Residue replacements in a minibinder against a biotin-requiring enzyme

The target is a biotin-requiring enzyme from Bacillota.

Target sequence: MKTYEINVNGKVYQVGVKEIDEATYKNHTQQAETVSAPAATAAPVTGGSGATVSAPMPGVLLKIAVNVGDQVKAGQLLCLLEAMKMENEIVAPEDGVVSAIHVKQGEQVEAGAVLITL

Starting binder sequence: GPPPAGKLPLRIILRNRFEDPGGIILIIPLEFRSPNPNEPLSERDILKTIREVLKEVLKLLKELYKKEPADYIKYFIEMVEDAIEAIEEELNN

Every structure and outcome below is a computed prediction, and none has been measured in the laboratory.

1. What do L14->R and E56->G do to the starting binder? Result: The variant ranks far lower and is dropped. Originally, L14 in the binder's first strand rests on target M86, and E56 in its first helix lies against target I6 and V8. The variant cannot be placed reliably, so its contacts are unknown. A charge beside methionine or a helix loosened by glycine could be responsible.

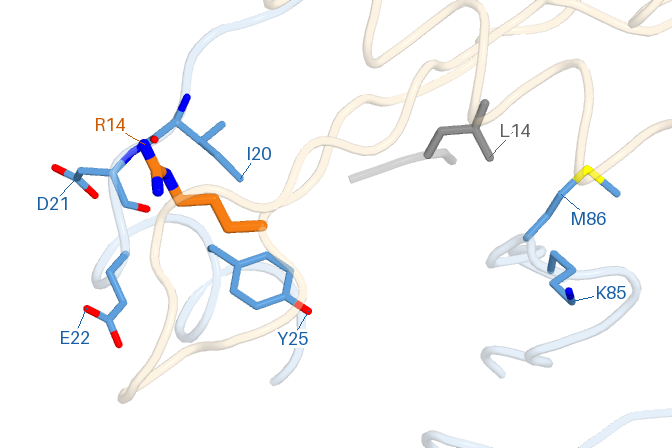
L14->R is overlaid on the earlier pose near target K85 and M86, with the old side chain gray, the new one orange and target residues blue. Dashes in these pictures mark polar contacts in a single prediction; some don't hold up in repeat predictions, and the text doesn't count them.

2. How does I50->M, in the first helix, compare with the start? Result: It is superior by the score and becomes the current lead. Binder I50 only grazes target M57 and M86, whereas M50 settles against M57. The longer, flexible side chain probably reaches this nonpolar patch more easily. Binder P9 also gains a backbone hydrogen bond with target V91.

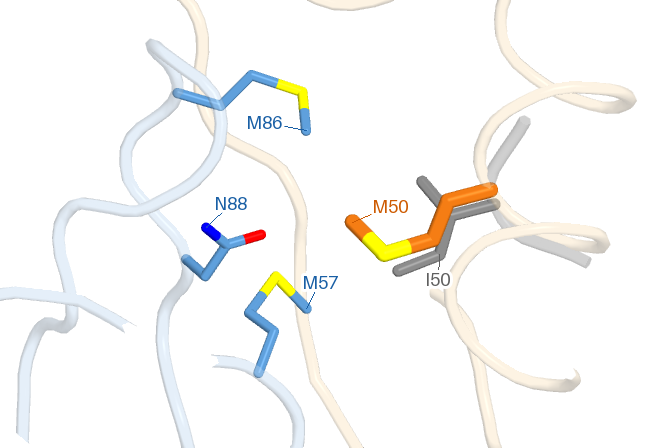
I50->M is shown with target M57, M86 and N88.

3. What follows from L14->F with G22->N? Result: The pair outperforms the current lead in silico and is kept. Binder F14 meets target M86 as leucine did, while loop position 22 gives up a faint touch on target I20 and D21. Elsewhere, binder L10 gains target P56, and binder L26 loses target V15. A broad aromatic face may suit methionine, but neither replacement is tested alone.

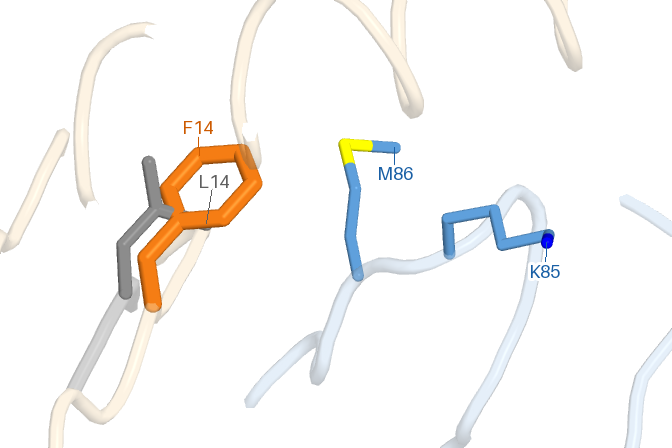
L14->F appears beside target K85 and M86.

4. How do N16->P in the first strand and A83->S in the second helix fare? Result: The design ranks higher, and both are carried forward. Binder S83 keeps alanine's contact with target M86 and adds hydrogen bonds to the backbone of target M84 and K85. Binder P16 brushes target M86 to N88, where asparagine had no stable contact.

The pose also moves: binder P9 leaves target V91 and P93, while binder P3, L8 and I12 gain target V103, G112 and P56, respectively. Target E89 and E87, paired with binder R11 and I13 at the start, now pair with binder R15 and R17. Either replacement, or both, could underlie the gain.

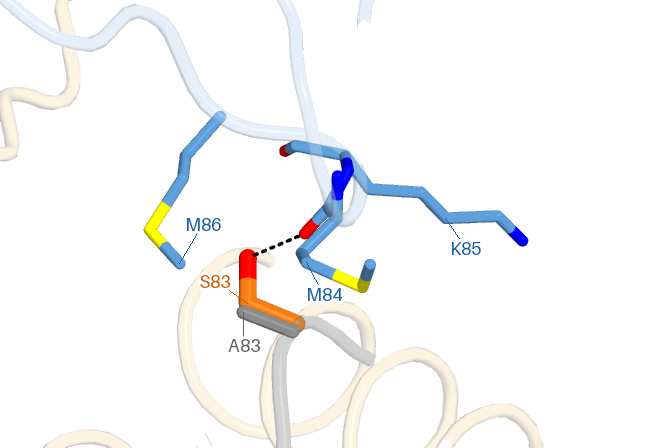
A83->S is shown with target M84, K85 and M86.

5. What is the effect of P2->K with R11->W? Result: They are predicted to diminish binding sharply, and the current lead stands. Binder position 2 loses a marginal contact with target E107. Binder R11 only skims target P93, but W11 pairs with the backbone of target E89. The pose slides toward its earlier arrangement, giving up the new contacts of binder P3, L8 and I12, which may explain the decline.

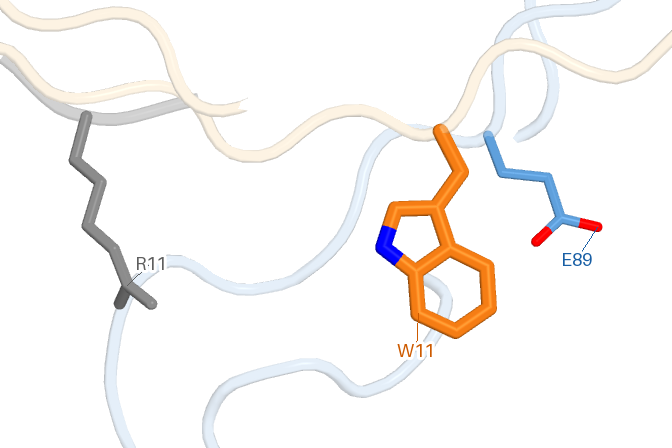
R11->W appears near target E89, with the old binder overlaid on the new pose.

6. Where does V57->T, in the first helix, rank? Result: It is about level with the current lead and is not adopted. Binder V57 lightly touches target I6 and V15, and T57 sits against V15. Their similar branched shapes may make the two interchangeable here.

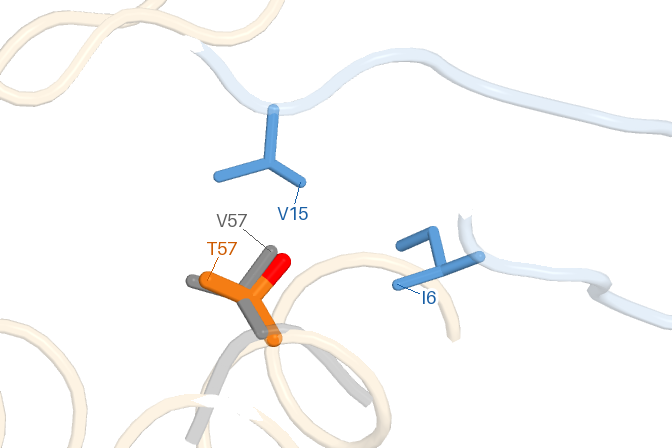
V57->T is shown with target I6 and V15.

7. What happens with S83->F? Result: The variant is far inferior by the score and is discarded. Binder F83 lies against target M84 and M86 but cannot make serine's side-chain hydrogen bonds. Binder L47 also loses target M57, and binder M50 loses target M86. This lone replacement suggests that the site suits a small polar group better than nonpolar bulk.

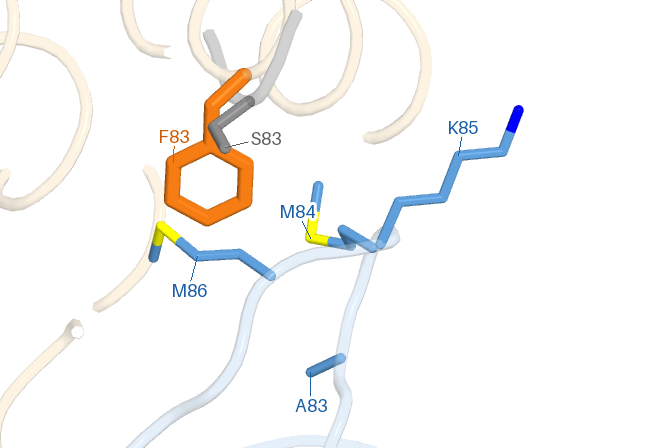
S83->F appears among target A83, M84, K85 and M86.

8. How does P2->R with S83->L compare? Result: It underperforms heavily in silico and is set aside. Binder position 2 stays at the fringe, near target E107. Binder L83 contacts target M84 and M86 without serine's hydrogen bonds, and binder L47 and L54 lose contacts with the target's methionines. The resemblance to trial 7 points to position 83, though R2 may contribute.

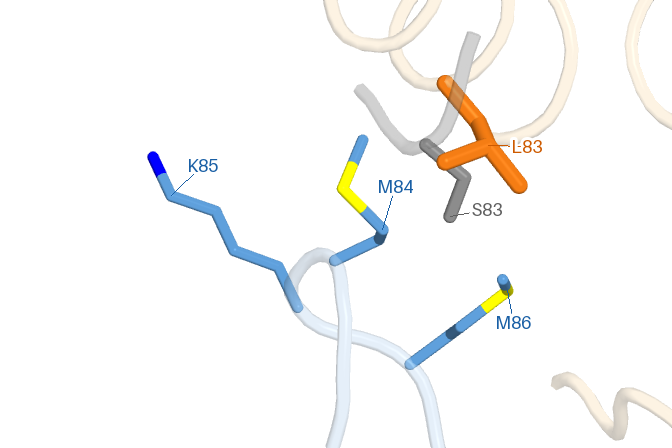
S83->L is shown with target M84, K85 and M86.

9. What comes of L8->Y with S83->W? Result: The design ranks far lower, so neither is kept. In the current lead, binder loop residue L8 rests on target P56 and G112, and binder S83 bonds to the target backbone. No dependable pose emerges for the variant. Crowding by tryptophan would fit the other results at position 83, but remains an inference.

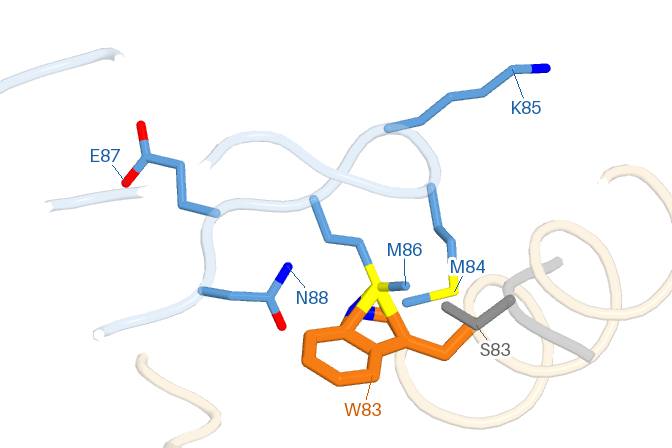
S83->W appears with target M84 through N88.

10. What do F14->A and E52->A do together? Result: Predicted binding is greatly diminished, and the current lead remains. In the pose adopted in trial 4, binder F14 nestles among target P56, M57, N88 and I90, whereas A14 scarcely reaches target E89 and I90. Binder position 52 only grazes target V8 either way, so the missing ring is the likelier cause.

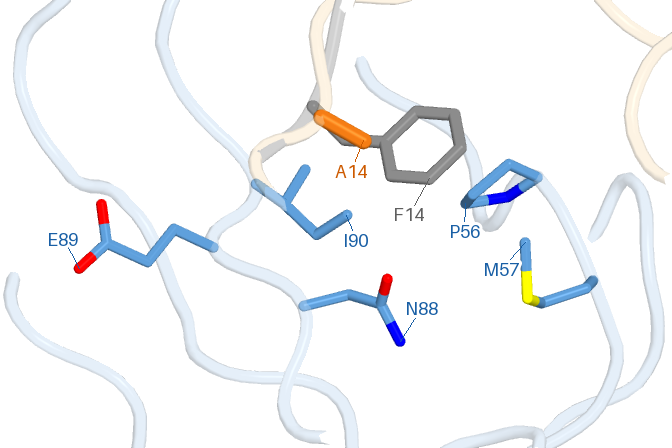
F14->A is shown with target P56, M57, N88, E89 and I90.

11. How does the binder respond to P9->Y and E43->M? Result: It is inferior by the score, and both are dropped. Binder position 9 moves from target S54 to V91 and P93. In the first helix, position 43 keeps target A111 but trades P58 for M57. Binder R11 pairs with target E89 again, and the new contacts apparently do not repay those lost by binder P3, L8 and I12 as the pose changes.

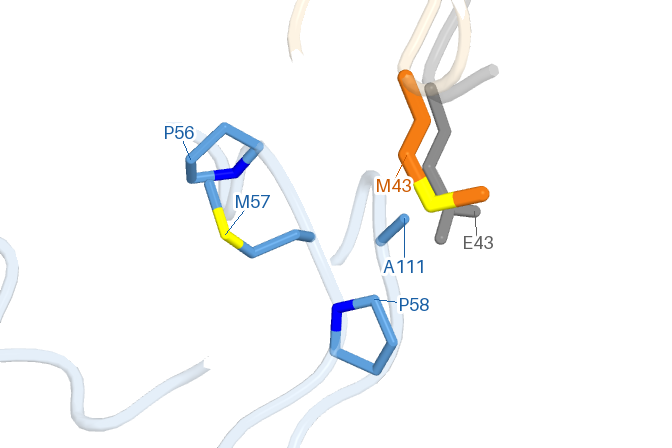
E43->M appears with target P56, M57, P58 and A111.

12. Where do F18->Y and L60->I place the design? Result: It ranks much lower than the current lead, which is retained. Binder F18 leans on target M86, but Y18 finds no lasting partner. Binder I60 keeps target Y4 but lacks leucine's contact with V15, and the pose shifts. Either the added hydroxyl or the altered branching could disturb the nonpolar fit.

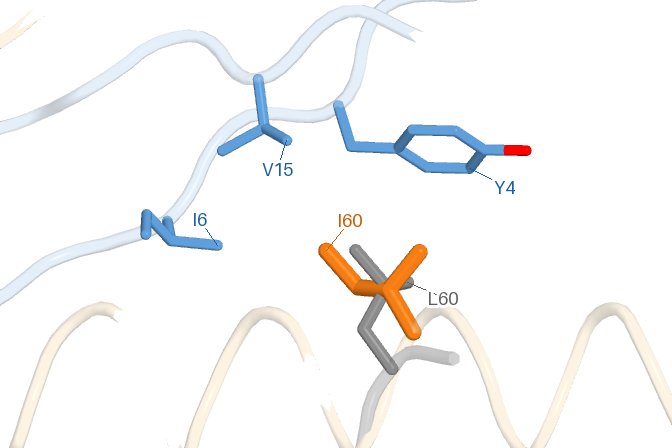
L60->I is shown with target Y4, I6 and V15.

13. What is the outcome of I12->L with F14->S? Result: In silico the pair underperforms by a wide margin and is rejected. Binder position 12 still contacts target P56. Binder S14 hydrogen-bonds to target N88 but loses the ring's broad packing. As in trial 10, a small side chain seems unable to fill this site, even with a polar bond added.

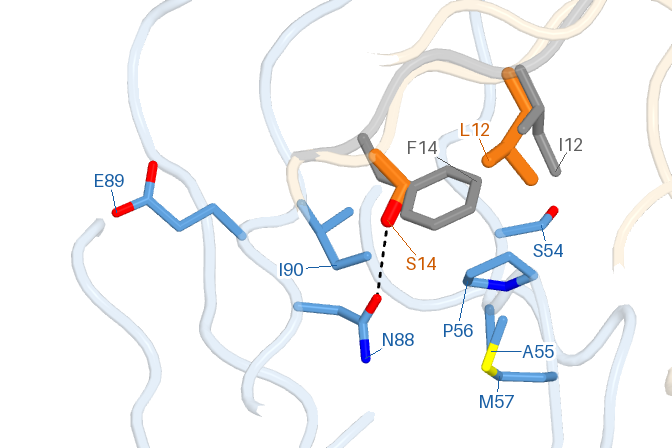
F14->S and I12->L appear with target S54 to M57 and N88 to I90.

14. How do I27->L and L30->Y, in the second and third strands, fare? Result: They are far inferior by the score and are not retained. Binder L27 keeps the backbone hydrogen bond with target G16 but loses isoleucine's packing there, while position 30 stays against target Y13. Binder L8, L60 and S83 also shed some packing. These modest changes do not clearly explain so large a drop.

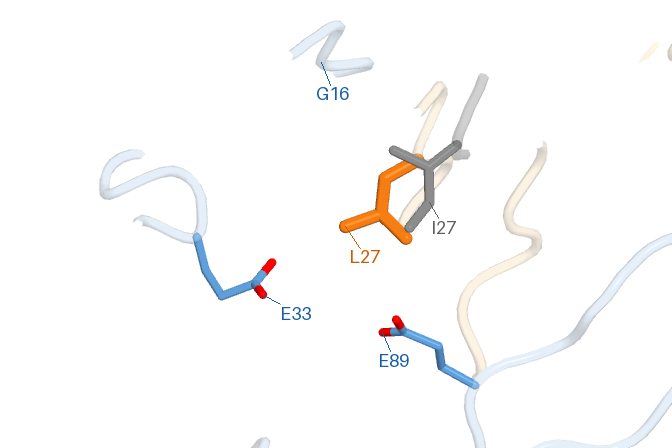
I27->L is shown with target G16, E33 and E89.

15. What follows from R11->Q with A86->G? Result: Binding is predicted to diminish greatly, leaving the current lead in place. Binder position 11 loses its faint touch on target P93. Binder A86 fits against target M84 and K85, whereas G86 hardly reaches M84. Glycine may cost both packing and helix stability, although its effect is not isolated.

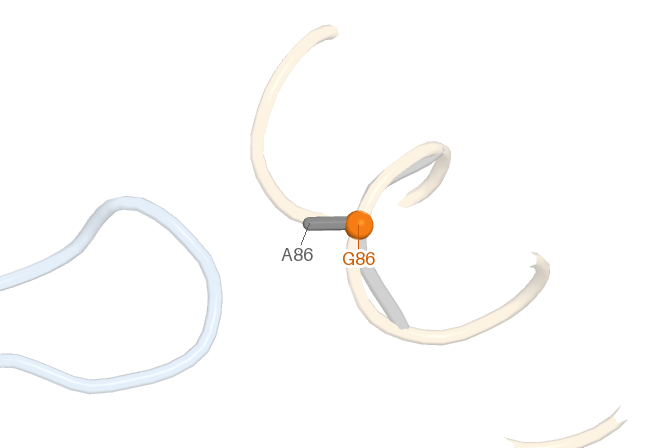
A86->G is shown with the old binder overlaid on the new pose and no target residue close enough to draw.

16. What does K55->E, in the first helix, do? Result: The ranking is essentially unchanged, and the replacement is not kept. Neither side chain holds a contact with the target, which probably explains why reversing the charge is tolerated. A new hydrogen bond from binder E52 to target N9 brings no evident benefit.

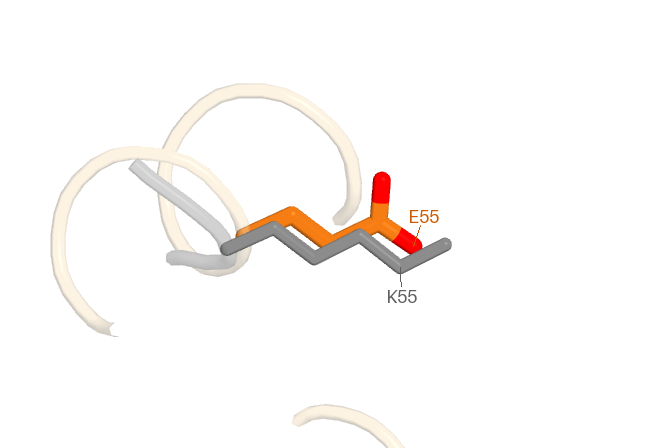
K55->E is shown with no target residue near enough to draw.

17. How does R17->L, in the first strand, compare? Result: It ranks far lower and is discarded. Binder R17 pairs with the backbone of target E87 and forms salt bridges with target E87 and E89, while L17 holds no stable contact. Binder R15 also loses its packing against target E89. The positive charge likely helps secure this strand beside the acidic target edge.

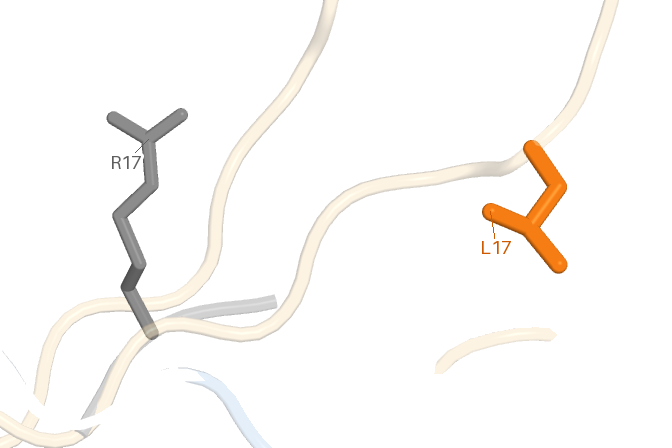
R17->L is shown with the old binder overlaid on the new pose and no target residue within drawing range.

The best design overall comes from trial 4. It carries L14->F, N16->P, G22->N, I50->M and A83->S, ranks far higher than the start, and has a confidently predicted interface.

Final binder sequence: GPPPAGKLPLRIIFRPRFEDPNGIILIIPLEFRSPNPNEPLSERDILKTMREVLKEVLKLLKELYKKEPADYIKYFIEMVEDSIEAIEEELNN

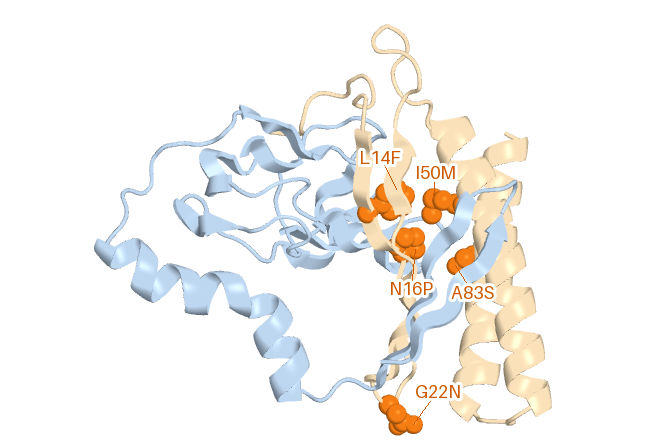
The whole final complex shows the target in pale blue, the binder in pale orange and side chains that differ from the start as orange spheres.

Against this target, the predictions favor strand pairing combined with close nonpolar packing. Binder R15 and R17 pair with target E89 and E87 and complement their charge, while binder G23, I25 and I27 pair with target I20, K18 and G16. Binder position 14 suits a large nonpolar residue such as phenylalanine, facing target P56, M57, N88 and I90. Binder position 50 suits methionine against target M57 and M86. Beside target M84 and K85, the favored binder residues are small: a hydrogen-bonding serine at 83 and, less certainly, alanine at 86.

The predictions argue against bulk at binder position 83, a small side chain at 14, and exchanging the arginine at 17 for leucine. Paired replacements also suggest caution with glycine in the helices and with changes that pull binder P3, L8 and I12 away from target V103, G112 and P56.